Researcher: The target is bacterial streptomycin 3''-adenylyltransferase: MVGPAAEELFDPVPEQDLFEALNETLTLWNSPPDWAGDERNVVLTLSRIWYSAVTGKIAPKDVAADWAMERLPAQYQPVILEARQAYLGQEEDRLASRADQLEEFVHYVKGEITKVIGK
The starting minibinder is: SAEEEAERAIRRLIRKVRRAIRELAAAEARETEAGRREANRIARRLLDLVEQLQRALNEARRRGFEGEVPREGSRVYREGIQAVILNPNFNSQ

Predicted complex (target, then binder):
């Protein structure tokens, strides 16, 4: 067998500690009451968690938002863009008016994170 | 011993991380522009500290050092990660 050995597939070190912290944090957001009134922050924080799950590193919110925009399906890009621009003070925060898109965004991103961590 | 040296490094980092978490919470509680700027600075420092703690825990695990100090270190690492991730003010500018 020439492919990756089993030990190469098992990190000998603490991505597991990172992944555990990320998983614990994801339990904060399950339904709309969990992000009502905090939509911008939740969008940006989920972007950071997703970045960390994929890269093993932690980025500032604006860096993670830019990273996530490049990976999101087109339908969710307005959500992350509005969060980023409101966070930077460049536009008014109108995410509360996007409740359905926001809920779909949250579940989409949690799903992507779970695929990375659970593998 | 190498184990005692590793545990000493981990304890030092645990104290620094816990202090940074408290300082971050205090800065966030001020809810002023100065407090937000301080929280951002502390969050950057906390990120650096948790990365140092991660490396120390990695080294201890690699050497087979197990015990209360590395286990506490892992719990504090997770607390620090959560504090950085949940901080609303951490940005690159």
């Amino acid at each position: 067998m020439v492919g990756p050995a089993a030990e190469e597939l098992f990190d000998p070190v603490p991505e597991q500690d990172l992944f555990e912290a990320l998983n614990e944090t994801l339990t904060l957001w399950n339904s709309p009451p969990d992000w009502a009134g905090d939509e911008r922050n939740v969008v940006l924080t989920l972007s950071r968690i997703w970045y960390s799950a994929v890269t093993g590193k932690i980025a500032p919110k604006d860096v993670a938002a830019d990273w996530a925009m490049e990976r999101l399906p087109a339908q969710y890009q307005p959500v992350i863009l509005e969060a980023r621009q409101a966070y930077l003070g460049q536009e008014e925060d109108r995410l509360a008016s996007r409740a359905d898109q926001l809920e779909e965004f949250v579940h989409y991103v949690k799903g992507e994170i779970t695929k990375v961590i659970g593998k | 011993s190498a184990e005692e040296e590793a545990e000493r490094a981990i304890r030092r980092l645990i104290r620094k991380v816990r202090r940074a978490i408290r300082e971050l919470a205090a800065a966030e509680a001020r809810e002023t522009e100065a407090g937000r700027r301080e929280a951002n600075r502390i969050a950057r420092r906390l990120l650096d500290l948790v990365e140092q703690l991660q490396r120390a825990l990695n080294e201890a695990r690699r050497r087979g050092f197990e015990g209360e100090v590395p286990r506490e270190g892992s719990r504090v690492y997770r607390e620090g990660i959560q504090a950085v991730i949940l901080n609303p003010n951490f940005n690159s500018q």

Modeller: All structures and outcomes here are computed predictions, untested by experiment.

Researcher: Binder Y77 rests against target D17 and L18; binder I85 touches target I49 and makes a backbone hydrogen bond to R48. Would you estimate that Y77->N with I85->D strengthens, weakens or preserves binding?

Modeller: Weakens, by this estimate. Binder N77 and Q82 gain hydrogen bonds to target D17 and T25 respectively, but D85 only grazes the surface. Polar replacements probably suit these greasy patches poorly.

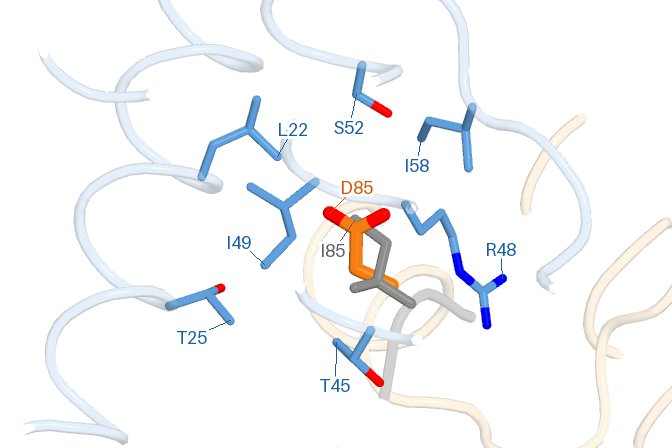
I85->D near target R48, I49 and I58, with the old side chain gray, the new orange and target residues blue. Dashes in these pictures mark polar contacts in a single prediction; some don't hold up in repeat predictions, and the text doesn't count them.

Researcher: Binder R61 forms a salt bridge with target D17, and binder N87 skims target R48 and K61. Which way do R61->V and N87->Q shift affinity?

Modeller: Neither; predicted affinity is about unchanged, so the start remains the incumbent. V61 loses contact and Q87 stays peripheral, suggesting that bridge is dispensable.

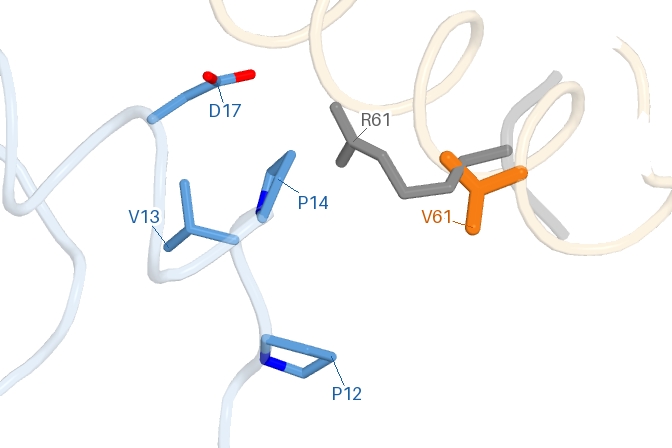
R61->V near target P14 and D17.

Researcher: Binder I81 contacts target L18, A21 and I58. Does I81->V with N87->S retain, exceed or fall short of the incumbent's binding?

Modeller: It is predicted to exceed it and becomes the incumbent. V81 lets go of target L18. Binder S87 and F90 gain backbone hydrogen bonds to target R48, binder I85 now leans on that arginine, and binder Q82 bonds to target T25. A closer fit around R48 may explain the gain.

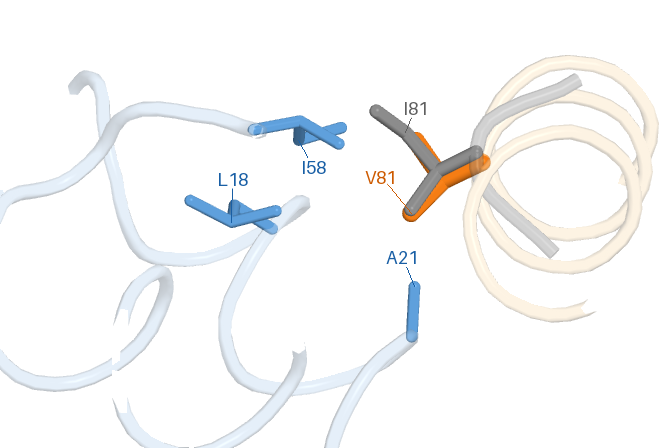
I81->V beside target L18, A21 and I58.

Researcher: Binder Q82 bonds to target T25. Binder F90 lies against target R48, A59 and P60, with backbone bonds to R48 and K61. What is your estimate for Q82->V with F90->V?

Modeller: Binding weakens, by this estimate. V82 touches target A21 and T25 without hydrogen bonding. V90 still touches target R48 and gains a backbone bond to target Y87, but loses its other contacts. Valine may be too small there, though either change could be responsible.

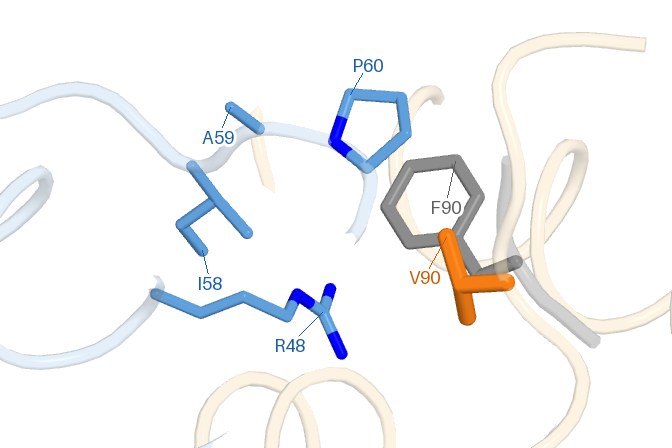
F90->V near target R48, A59 and P60.

Researcher: Binder L47 touches target I58, and binder L86 sits against target T25, L28 and W29. Predict how L47->A with L86->I shifts affinity.

Modeller: In neither direction appreciably, by this prediction, so the incumbent stays. A47 loses contact and I86 only brushes the target, while binder S87 gains a backbone bond to target K61. Neither leucine appears essential.

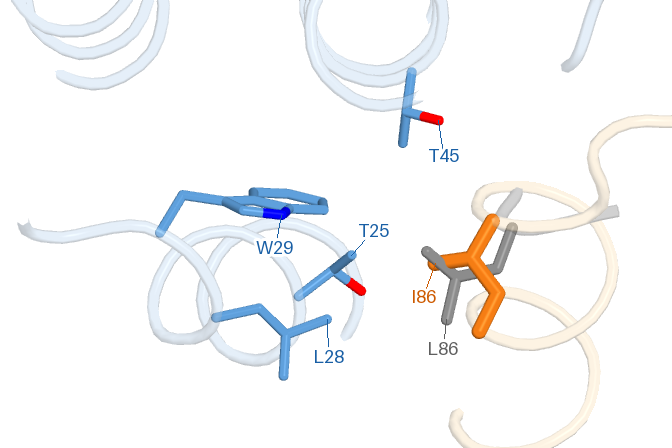
L86->I near target T25, L28 and W29.

Researcher: Binder S74 grazes target D17; binder S92 touches target P60 and hydrogen-bonds to D62. Does S74->D with S92->W retain, exceed or fall short of the incumbent's binding?

Modeller: It is predicted to fall far short. D74 puts a negative charge beside target D17. W92 lies on target P60 and V63 without bonding to D62, and binder F90 loses its backbone bond to target K61. Repulsion and lost hydrogen bonds could both contribute.

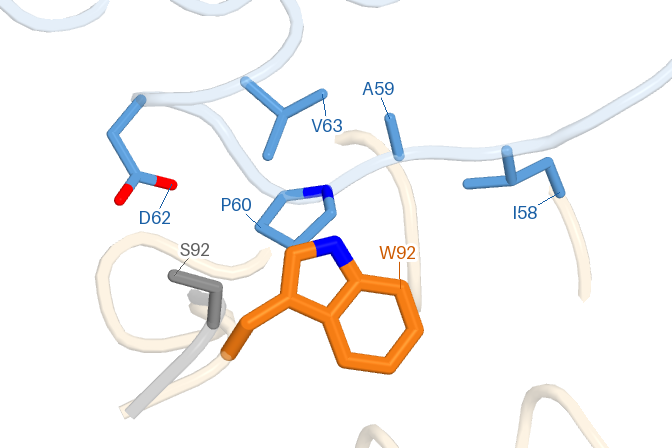
S92->W near target P60, D62 and V63.

Researcher: Binder R78 lies along target E20 and A21, with salt bridges to E20 and E24. Binder V84 makes a backbone bond to target R48. Does R78->H with V84->Y strengthen, weaken or preserve binding?

Modeller: Weakens it greatly, by this estimate. H78 keeps the packing without the bridges. Y84 presses on target R48 and I58, while binder S87 and F90 lose their backbone bonds to that arginine. The bulky ring may unsettle the binder's loop, though its effect is not isolated.

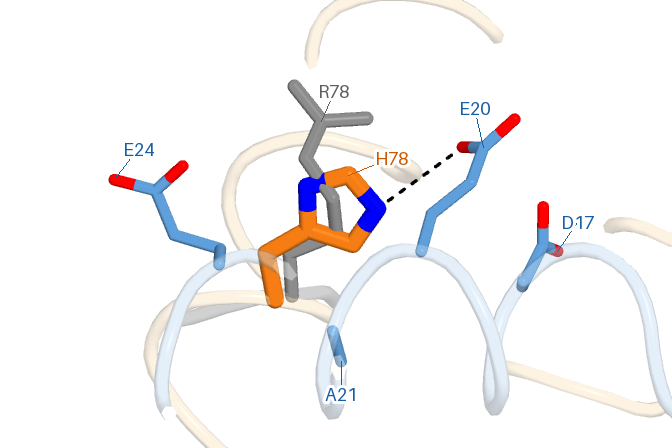
R78->H near target E20, A21 and E24.

Researcher: Binder Y77 covers target D17 and L18, and binder F90 spans target R48, A59 and P60. Which way does affinity move with Y77->E and F90->V?

Modeller: Sharply downward, as modelled. No reliable bound arrangement emerges, so the new contacts are unknown. Removing both aromatic rings and adding an acid near target D17 are plausible causes.

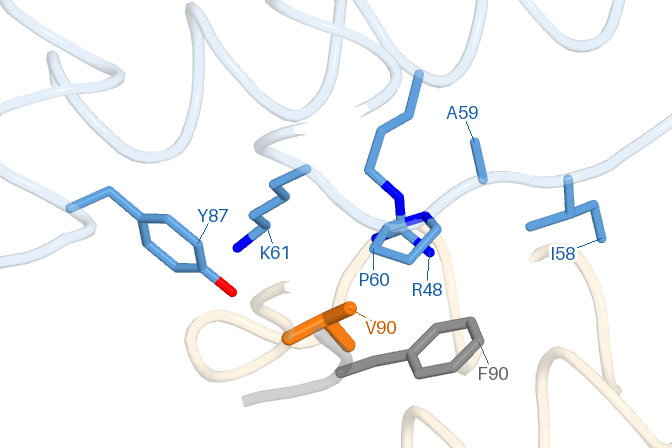
F90->V with target R48, P60, K61 and Y87.

Researcher: R78->A with F90->I replaces the arginine bridging to target E20 and E24, and the ring on target R48, A59 and P60. How does this mutant compare with the incumbent?

Modeller: Its predicted binding falls short. A78 touches only target D17, I90 scarcely reaches target R48 and P60, and binder S87 loses its backbone bond. Both smaller side chains probably sacrifice useful packing.

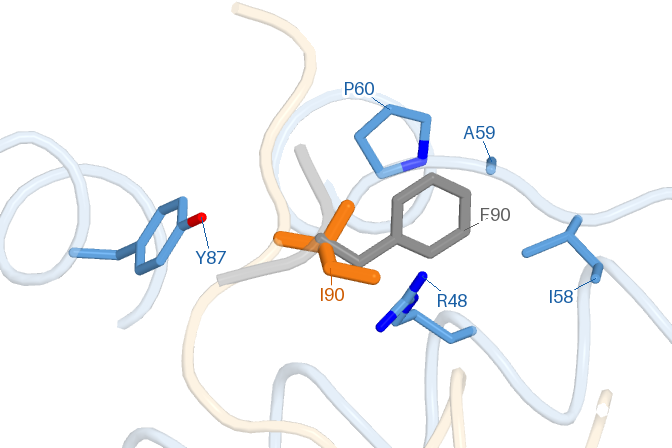
F90->I near target R48, A59 and P60.

Researcher: Binder I85 nestles among target L22, R48 and I49, and binder N91 hydrogen-bonds to target Y87. What is your estimate for I85->Y with N91->M?

Modeller: Much weaker binding, by this estimate. Y85 adds contacts with target T45, S52 and I58, and M91 touches target Y87 without bonding. Binder S87 and F90 lose their backbone bonds to target R48. Tyrosine may crowd the site despite its extra contacts, or the asparagine's bond may matter.

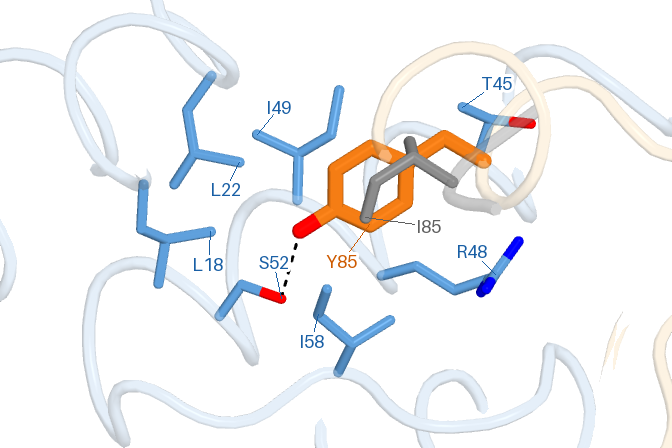
I85->Y among target L22, R48, I49 and S52.

Researcher: Binder R19 has no lasting target contact, and binder V81 touches target A21 and I58. Predict the affinity shift for R19->E with V81->I.

Modeller: Little is expected either way, and the incumbent stays. I81 regains target L18 without evident benefit. This suggests that N87->S, more than I81->V, supplied the earlier gain.

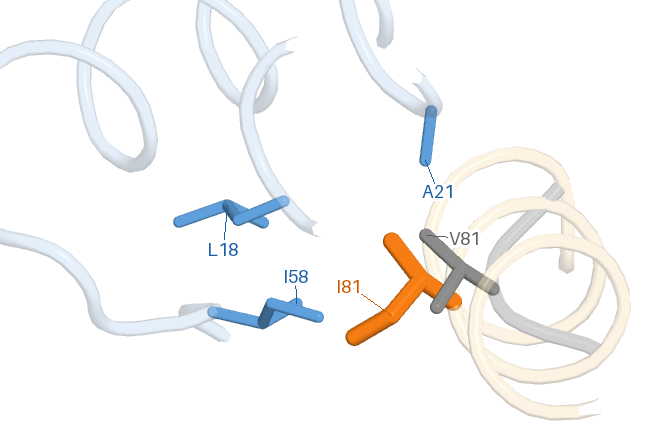
V81->I beside target L18, A21 and I58.

Researcher: Binder R44 makes no stable target contact, while binder V84 has its backbone bond to target R48. Does R44->K with V84->I retain, exceed or fall short of the incumbent's binding?

Modeller: It exceeds it in the prediction and becomes the incumbent. I84 keeps the same bond and K44 stays out of contact, so the contacts do not explain the gain.

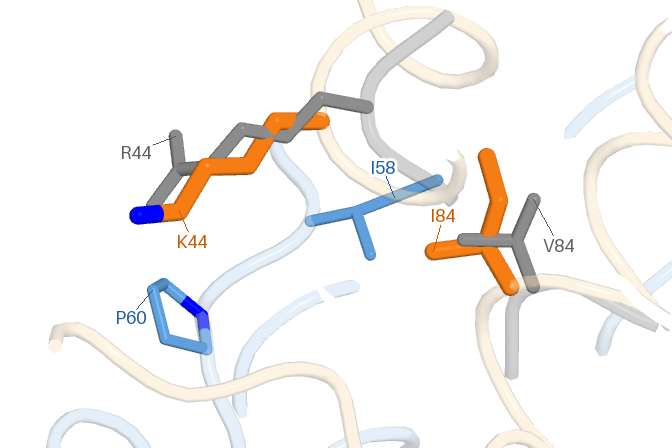
V84->I and R44->K with target I58 and P60.

Researcher: Binder E31 is off the interface. Binder R78 now lies on target D17, E20 and A21, bridging to both acids. Does E31->G with R78->M strengthen, weaken or preserve binding?

Modeller: Preserves it, by this estimate, and neither change is kept. M78 covers the same residues without salt bridges, so reach may matter more than charge here.

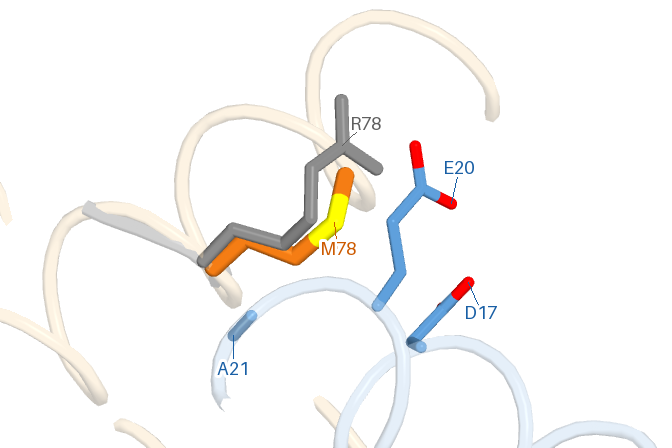
R78->M beside target D17, E20 and A21.

Researcher: Neither binder E31 nor A56 steadily touches the target. Which way does E31->G with A56->V move affinity?

Modeller: Neither; computed affinity is about the same, leaving the incumbent in place. Both replacements also stay off the interface, which probably explains the tolerance.

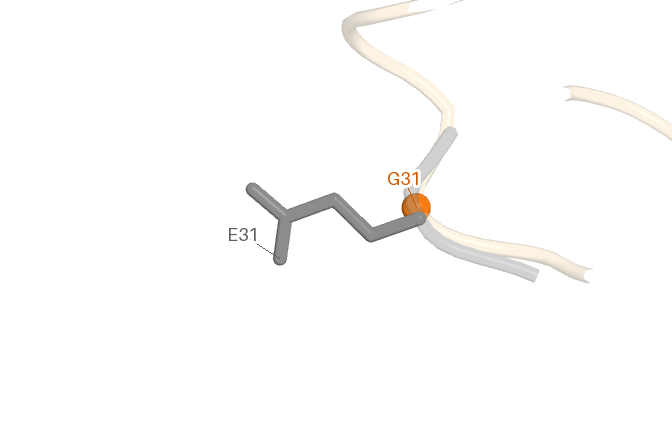
E31->G, with no target residue close enough to draw.

Researcher: Binder E7 lacks stable target contact, while binder R78 meets target D17, E20 and A21. How does E7->K with R78->M compare with the incumbent?

Modeller: It is predicted to retain the incumbent's binding, without replacing it. K7 stays out of contact and M78 keeps the packing, again suggesting the bridges are optional.

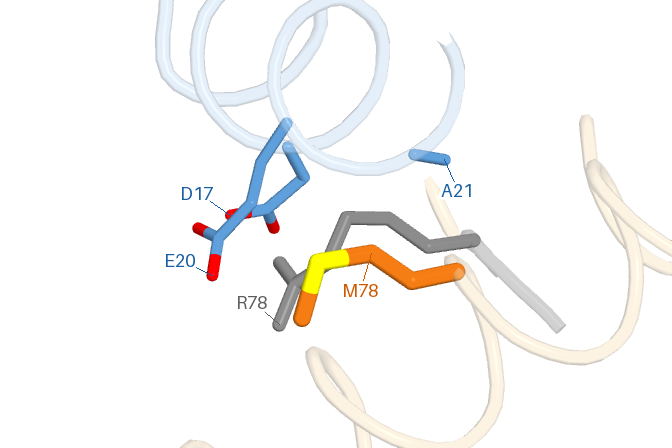
R78->M near target D17, E20 and A21.

Researcher: Binder E66 is off the interface, and binder V81 rests on target A21 and I58. What is your estimate for E66->I with V81->L?

Modeller: Binding weakens greatly, by this estimate. I66 makes no lasting contact. L81 reaches target L18, A21 and I58, as isoleucine does, but binder Y77 loses target L18. Leucine's different branching may displace that tyrosine, though E66->I could also disturb the binder's loop.

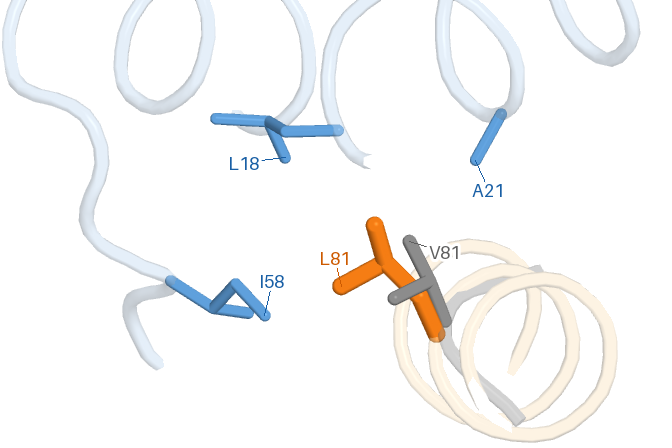
V81->L beside target L18, A21 and I58.

Researcher: Which design is best overall?

Modeller: The incumbent, carrying R44->K, I81->V, V84->I and N87->S. It has a confidently modelled interface and is predicted to bind far better than the start: SAEEEAERAIRRLIRKVRRAIRELAAAEARETEAGRREANRIAKRLLDLVEQLQRALNEARRRGFEGEVPREGSRVYREGVQAIILSPNFNSQ

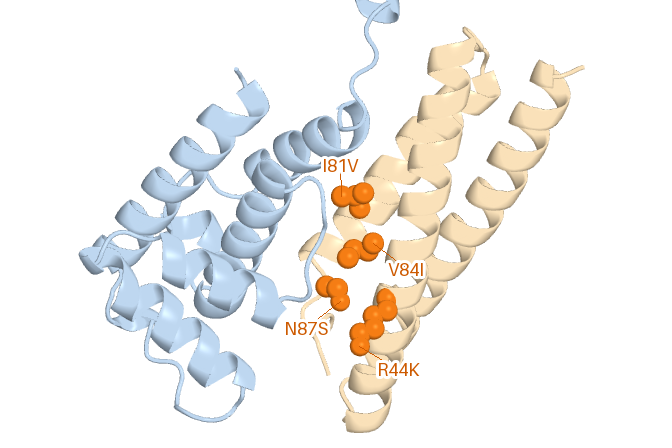
The final complex, with the target pale blue, the binder pale orange and side chains differing from the start as orange spheres.

Researcher: What does this target want from a binder?

Modeller: The predictions favor an interface carried by the binder's third helix and following loop, with backbone hydrogen bonds from binder positions 84, 85, 87 and 90 to target R48. Because changes come in pairs, individual preferences are inferences.

On the helix, they favor tyrosine at 77, a long side chain such as arginine or methionine at 78, valine or isoleucine at 81, and isoleucine at 84 and 85. In the loop, they favor a small serine at 87, phenylalanine at 90 against target R48 and P60, and small polar residues at 91 and 92 to bond with target Y87 and D62.

They disfavor acids near target D17 or at binder 85, leucine at binder 81, smaller aliphatic residues at binder 90, and bulky rings at binder 84, 85 or 92, even when those rings add contacts.